Mutating a helical minibinder against a Pedobacter DUF4123 protein

The surface covered by the binder consisted of several β-strands and an adjoining loop on a DUF4123 domain-containing protein from Pedobacter. It combined hydrophobic side chains with charged and polar ones. All structures and outcomes described here came from computational prediction, not measurement, and real binding may differ.

Target sequence: MIELDYFFPTPGGADRVIQLIQFELQEPWRLVEGDKLLGNIAKLRGEWRQVLGESLPAALVSGAGTFIDRQHYHALPAEIMARWPKLIEQVVMRSDSEFMVVCSAQVSFRTFEQIFSKYVVSLLQDEWPVTFRVYNHNFSEDFIFRAKGKKRKDYYGASLRW

Starting binder, 93 residues: MSDEEYERERLEPRVEVMLVILEVQFFQFMEELTEFEGFDPEIVRMIKKFFIRFIDIVEKEEDLEAKERALRIGLAIIRKAFEKLKQEKEEEQ

This is the structural model for those sequences.
């Protein structure tokens, strides 16, 4: 379960405090204000959309979605480093869709490419495509890997339909 | 596209990545250094000034091959500095 506090700006007023709650990975996010459920949002085909509840302001849906993206993608460099602590020297987020990766000197770059390309997708929480620009330790070789998270429809659809 | 244009197209993104990595690693180094007890704050400030000036000079360099060579030197220096700082911290435990 992930729980975030999002401060939604209002024209000329105090920010509204919206709790964003995801109980399981890749489920829709609940927007809660105080004790009231305002609705649910999900990222569908790269766009944040409301999937439940009475119509919410577009600015709230997009703003909450952008905030959610920043929380996941800001944590991703640390998660990648933790997954391969001896193989990766540095990971840098350039944007929510572009990351730079520098390998350590202690790994064959060809071997790293095979490992990274096979397993990094398991760290991605949604179908939003991201680009990894990967360099060996002396920047003499590189590759670009475009990836997106697997949709968890096997787990998600089964639990929702049963 | 000529071979020279192809190599320049690969060199431009490489230099960009090297610069970003150097800046990030320097920031991480300065944070670790500032947390290390007994280090002279004036020396820390001088290292920061020197590095900022180095980055400014490298960014203004128009010759991409010269940029790459300077960045390789900068990266080698910061990597060795990190190793030495880690050794100092472990020896003081």
């Amino acid at each position: 379960m992930i729980e975030l506090d999002y401060f939604f700006p209002t024209p000329g007023g105090a920010d509204r405090v919206i709790q964003l709650i995801q109980f399981e990975l890749q489920e829709p996010w609940r927007l809660v204000e105080g004790d009231k459920l305002l609705g649910n949002i999900a990222k569908l085909r790269g766009e944040w959309r409301q999937v439940l509840g009475e119509s919410l302001p577009a600015a709230l849906v997009s703003g909450a979605g952008t905030f959610i993206d920043r929380q996941h993608y800001h944590a991703l460099p640390a998660e990648i480093m933790a997954r391969w602590p001896k193989l990766i020297e540095q990971v840098v987020m350039r944007s929510d869709s572009e990351f730079m990766v520098v390998c350590s000197a202690q790994v064959s770059f060809r071997t790293f490419e095979q490992i990274f390309s096979k397993y990094v997708v398991s760290l991605l929480q949604d179908e939003w495509p991201v680009t990894f620009r990967v360099y060996n330790h002396n920047f003499s070789e590189d590759f670009i890997f475009r990836a997106k998270g697997k949709k968890r429809k096997d787990y998600y659809g089964a639990s929702l339909r049963w | 596209m000529s071979d020279e244009e192809y190599e320049r197209e690969r060199l431009e993104p490489r230099v960009e990545v090297m610069l970003v990595i150097l800046e990030v690693q320097f920031f991480q180094f300065m944070e670790e250094l500032t947390e290390f007890e007994g280090f002279d704050p004036e020396i820390v400030r001088m290292i920061k000034k020197f590095f900022i000036r180095f980055i400014d000079i490298v960014e203004k360099e128009e010759d991409l091959e010269a940029k790459e060579r300077a960045l390789r030197i900068g990266l080698a220096i910061i990597r060795k500095a990190f190793e030495k700082l880690k050794q100092e911290k472990e020896e003081e435990q």

The binder's first helix lay across target V92, M100, V102 and Y135, while its third helix met target E89 and the loop around target F139. Each variant was made from, and compared with, the best design so far, termed the incumbent. Residues below belong to the binder unless assigned to the target.

The first variant combined E23R, Q28Y and E68Y. Q28 had grazed target Q90, and neither glutamate had a steady partner. In the model, these mutations appeared to leave the binder worse at binding. Y68 hydrogen-bonded to the backbone of target F139, but Y28 made no lasting contact, the binder shifted, and R10 lost its salt bridge to target D142. No single mutation could be blamed.

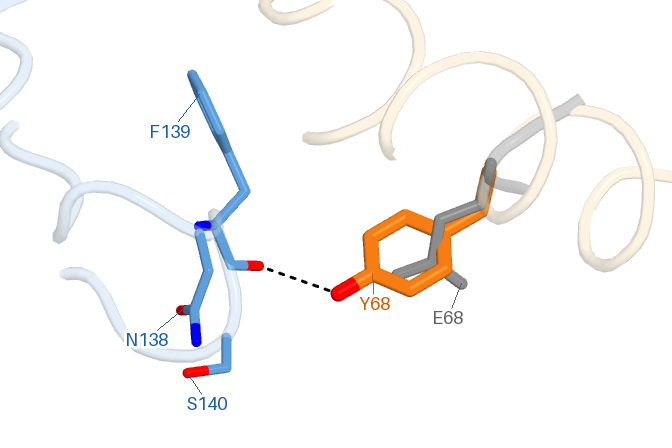
E68Y beside target N138, F139 and S140, with the old side chain gray, the new one orange and target residues blue. Each close-up shows one of several predicted models, with close polar atoms joined by dashes; the text goes by what most predictions agree on, which may be fewer bonds.

R72M and R79Q replaced two arginines on the third helix. R72 had hydrogen-bonded to the backbone of target N138, and R79 had engaged target E89 and H137. Against the incumbent, the variant was predicted to bind far more weakly. It could not be placed reliably, suggesting that one or both arginines anchored the helix.

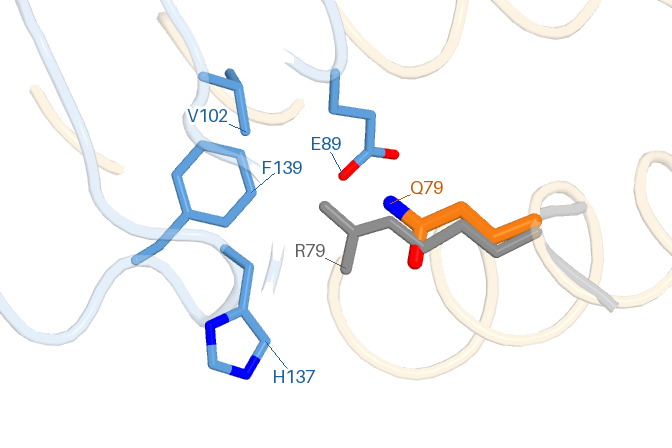
R79Q overlaid on the earlier pose, near target E89, H137 and F139.

V20E, Q25S and R79T altered a valine resting on target V92 and M100 and both partners of target E89. The set seemed to hurt predicted binding severely, and no dependable arrangement emerged. Burying a carboxylate against hydrophobic residues and shortening the polar side chains were both plausible causes.

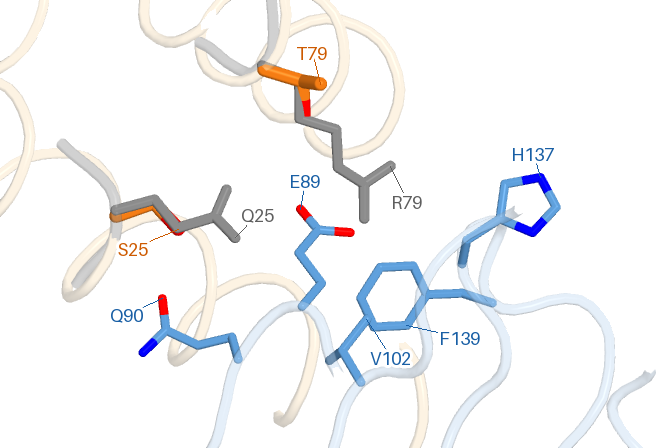
R79T and Q25S overlaid on the earlier pose, near target E89, Q90 and H137.

E23R and E68Y were next paired with Q25Y, at the first-helix glutamine that hydrogen-bonded to target E89. Computed affinity increased greatly, and this variant became the incumbent. Y25 kept that bond while packing against target E89 and Q90, Y68 bonded to the backbone of target F139, and Q28 bonded to target Q90. R23 found no partner. Since the first variant shared E23R and E68Y, the difference pointed to gaining Y25, retaining Q28, or both.

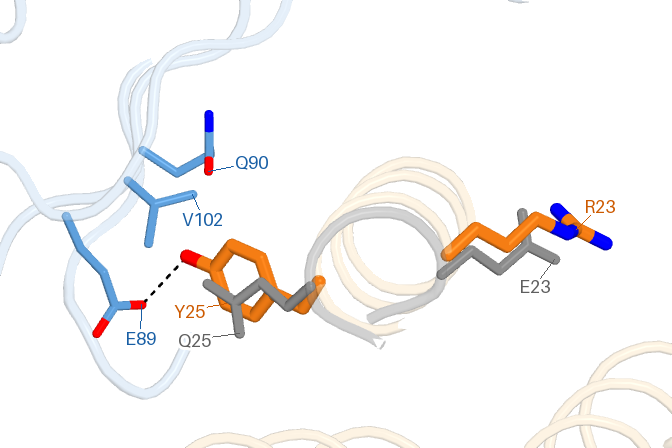
Q25Y and E23R with target E89, Q90 and V102, the old binder overlaid on the new pose.

V17G removed a side chain lying on target M100 and Y135, while E31F changed a first-helix position without steady contacts. Following these mutations, the target was predicted to be bound better, and both were carried forward. G17 only brushed the surface and F31 stayed free, but P13 and R14 gained hydrogen bonds to target Y135 and S140, respectively. Less bulk may have let the neighbouring turn settle.

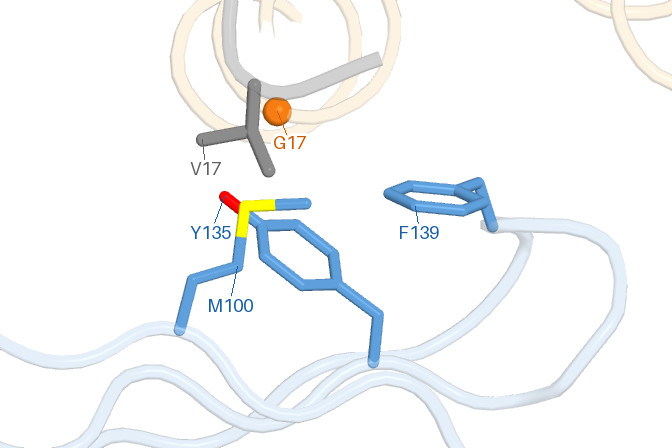
V17G beside target M100, Y135 and F139.

P13E replaced the proline touching target R133 and Y135, and Q87K changed an unengaged third-helix residue. With both in place, binding was expected to increase, and the variant became the incumbent. E13 formed a salt bridge with target R133 and a hydrogen bond with target Y135, while R10 regained target D142. K87 made no steady contact, so the likelier explanation was that these bonds outweighed the repulsion between E13 and nearby target D142.

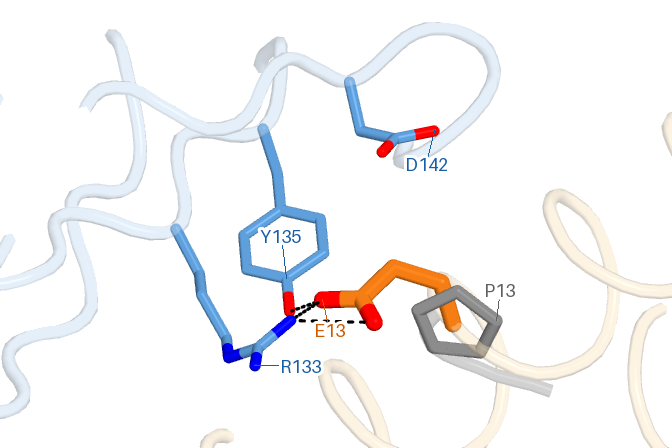
P13E beside target R133, Y135 and D142.

R14N and G17F changed the arginine lying along target residues 139–142 and the glycine skimming target M100. The modelled binder appeared far worse at binding. N14 hydrogen-bonded to target Y135 and D142 but offered no salt bridge. F17 pressed against target E98, M100, R133 and Y135, the binder moved, and E13 lost target Y135. The ring may have acted as a wedge despite its added contacts.

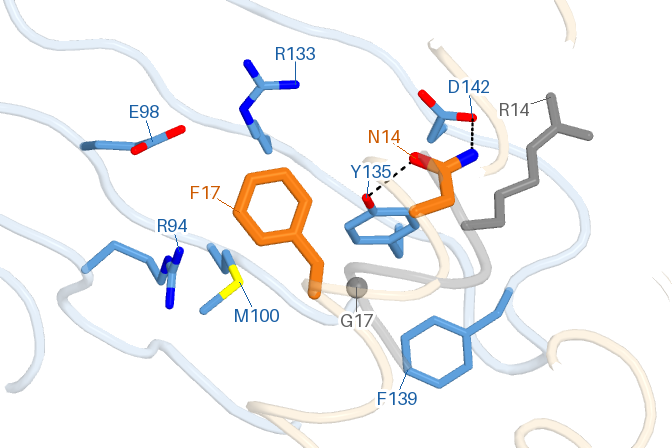
R14N and G17F among target M100, R133, Y135, F139 and D142.

E9K, E16D and F31L all fell on the first helix, where only E16 of the three had a partner, target R94. Variant and incumbent were predicted to bind about equally, and the incumbent stayed. None of the new residues held a contact, which suggested that the salt bridge from E16 was dispensable.

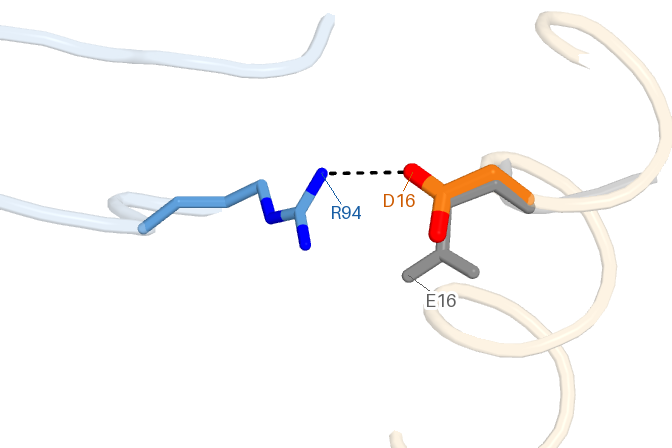
E16D beside target R94.

E16K, V24Y and R79E altered residues contacting target R94, V92 and E89, respectively. Together they seemed to hurt modelled binding greatly. Y24 packed against target Q90 and V92, but both salt bridges vanished and Y25 lost target E89. Given the tolerance of E16D, placing the acidic E79 near target E89 was the stronger suspect.

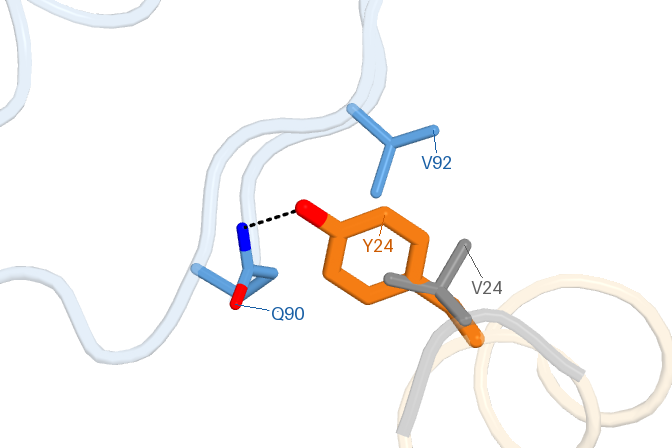
V24Y beside target Q90 and V92.

E13D shortened the glutamate bonded to target R133 and Y135, and Q28Y replaced the glutamine bonded to target Q90. Predicted affinity decreased sharply. D13 kept the salt bridge but held target Y135 only through a backbone hydrogen bond, and Y28 scarcely reached target Q90. Either loss could have mattered, as preserving a charge need not preserve a fit.

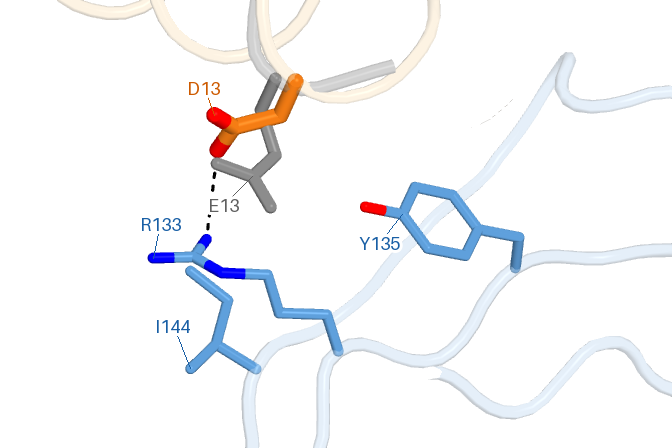
E13D with target R133, Y135 and I144, the old binder overlaid on the new pose.

R14N and Y25F changed the arginine paired with target D142 and the tyrosine bonded to target E89. After these mutations, the target was expected to be bound less well. N14 touched target F139 and hydrogen-bonded to target D142, while F25 kept its packing without the hydrogen bond. The missing charge, the missing hydroxyl, or both probably accounted for the decline.

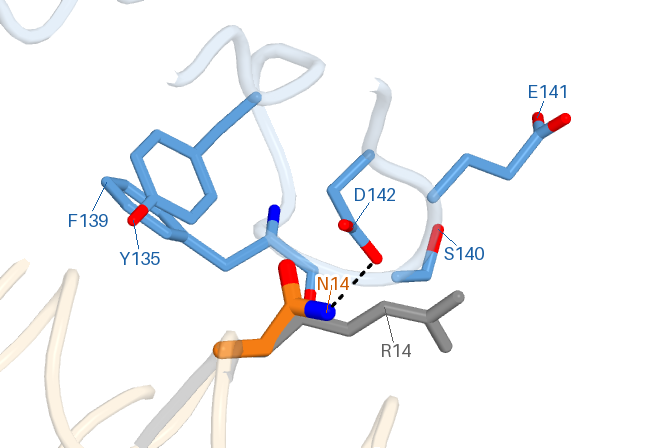
R14N with target Y135 and residues 139–142, the old binder overlaid on the new pose.

E13D, V20A and R79N shortened side chains that had met target R133 and Y135, target R94 and M100, and target E89 and H137, respectively. Once these were combined, binding was expected to fall steeply. The binder had no reliable placement, perhaps because both contacting helices had lost reach at once.

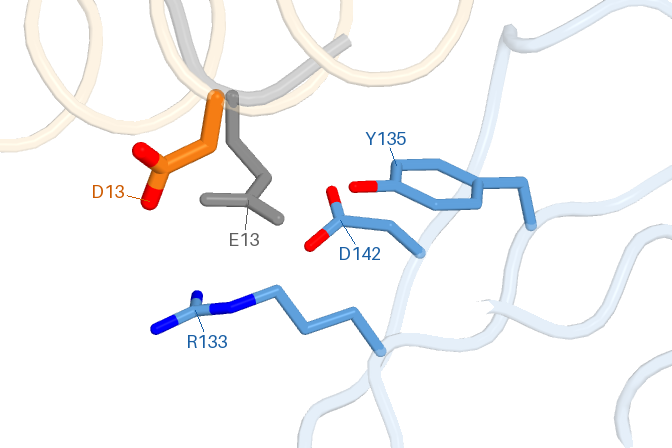
E13D overlaid on the earlier pose, near target R133, Y135 and D142.

Q28Y, at the partner of target Q90, was then combined with I73E, at a third-helix position without steady target contact. In the model, the pair left the binder worse at binding. Neither new residue engaged the target, and Y25 lost target E89 and Q90, although F27 and F36 reached target P28 and R45. Every variant containing Y28 had fared worse, consistent with a preference for glutamine, though none isolated it.

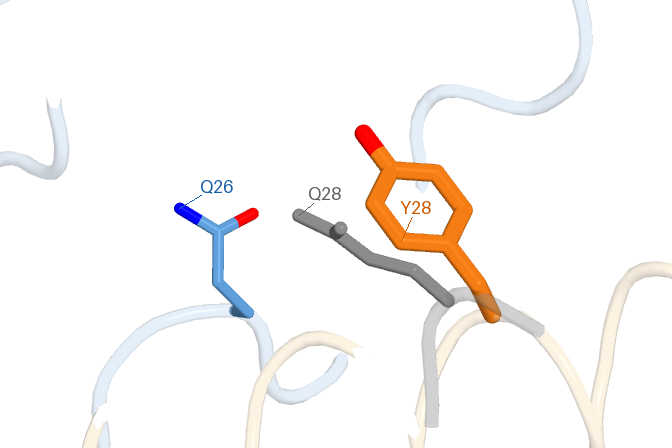
Q28Y with target Q26, the old binder overlaid on the new pose.

E16V, I21E and L75F altered the partner of target R94, the isoleucine against target Q90, V102 and F139, and the leucine on target F139. Relative to the incumbent, this variant was predicted to bind much more weakly. Its position on the target was uncertain. Forcing a charge into the largely hydrophobic site of I21 was a plausible cause, though F75 might also have crowded the loop.

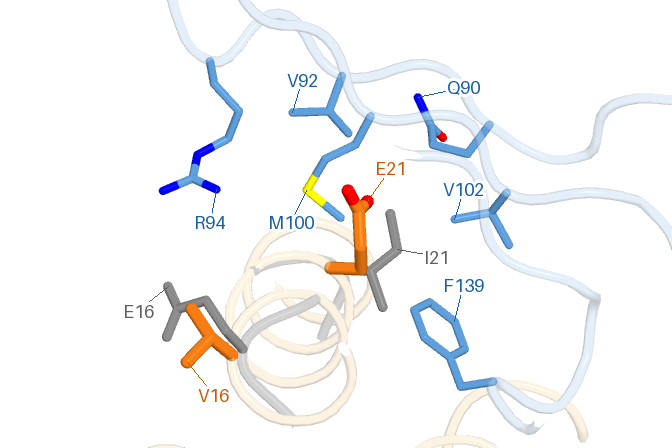
I21E and E16V overlaid on the earlier pose, near target R94, M100, V102 and F139.

Y25F removed the hydroxyl from the residue bonded to target E89, alongside E37K in a loop and I73E, both at unengaged positions. The combination seemed to hurt predicted binding. F25 again packed against target E89 and Q90 without hydrogen-bonding, and the others remained unengaged. This supported a role for the hydroxyl, although E73 might have disturbed the binder's own fold.

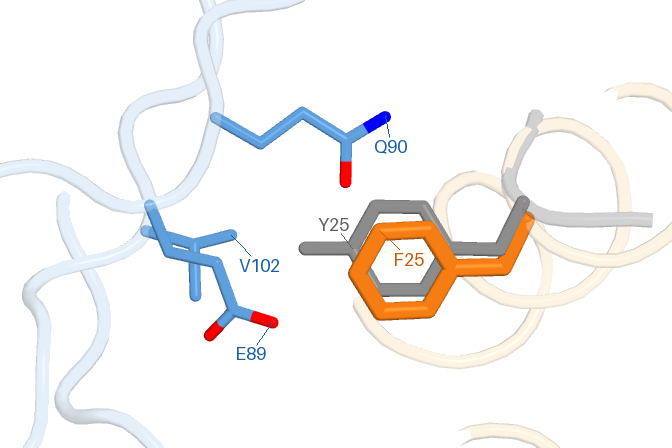
Y25F beside target E89, Q90 and V102.

E13I, V24M and R72S changed partners of target R133, V92 and N138, respectively. Computed affinity decreased. I13 lay against target R133 and Y135 without a salt bridge, M24 extended to target Q26 and Q90, and S72 no longer held the loop. Q28 and R79 also lost hydrogen bonds. Added packing apparently failed to replace the polar interactions.

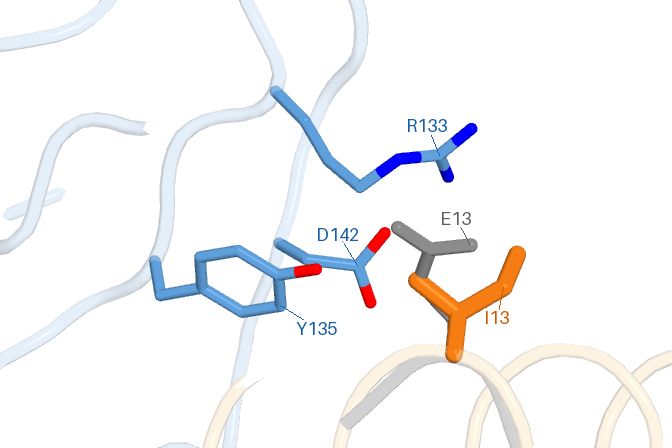
E13I with target R133, Y135 and D142, the old binder overlaid on the new pose.

R10K changed an arginine paired with target D142, and I52D a second-helix residue with no steady target contact. Following these mutations, the target was predicted to be bound more weakly. Neither new residue held the target, and E13 lost target Y135. Lysine may have lacked the reach of arginine, or aspartate may have destabilised the second helix.

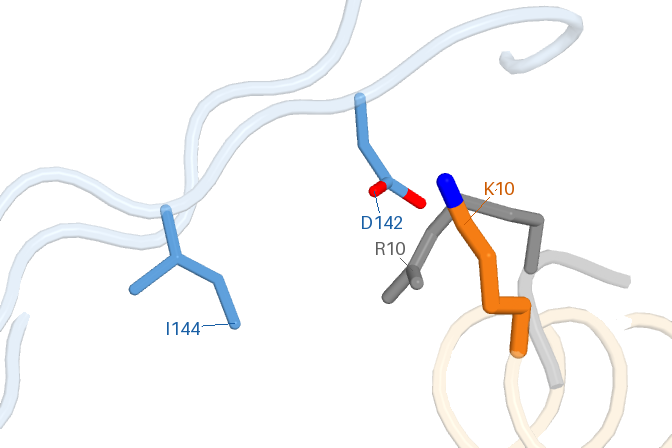
R10K beside target D142 and I144.

The best design overall was the incumbent established by P13E and Q87K, which also carried V17G, E23R, Q25Y, E31F and E68Y. It was predicted to bind far better than the starting design, with a confidently modelled interface.

Final sequence: MSDEEYERERLEERVEGMLVILRVYFFQFMFELTEFEGFDPEIVRMIKKFFIRFIDIVEKEEDLEAKYRALRIGLAIIRKAFEKLKKEKEEEQ

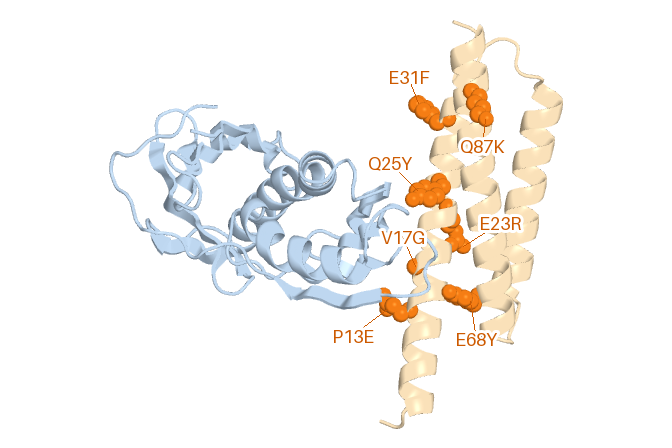
The final complex, with the target pale blue, the binder pale orange and side chains differing from the start as orange spheres.

Taken together, the predictions favoured a hydrophobic centre flanked by long polar side chains, although mutations always came in groups and individual roles remained inferences. M18, V20, I21, V24 and L75 covered the patch formed by target V92, M100, V102 and F139, with glycine accommodated at position 17. On one flank, the preferred residues were arginines at 10 and 14 for target D142 and glutamate at 13 for target R133 and Y135. On the other, they were tyrosine at 25, glutamine at 28 and arginine at 79 for target E89, Q90 and H137, while Y68 and R72 bonded to the target loop's backbone. The salt bridge at 16 appeared optional. The predictions disfavoured variants that put acids at 20 or 21, aromatic rings at 17 or 28, or charges in place of I52 or I73, or that shortened the flanking arginines. Above all they favoured keeping R79, since every variant lacking it fared far worse.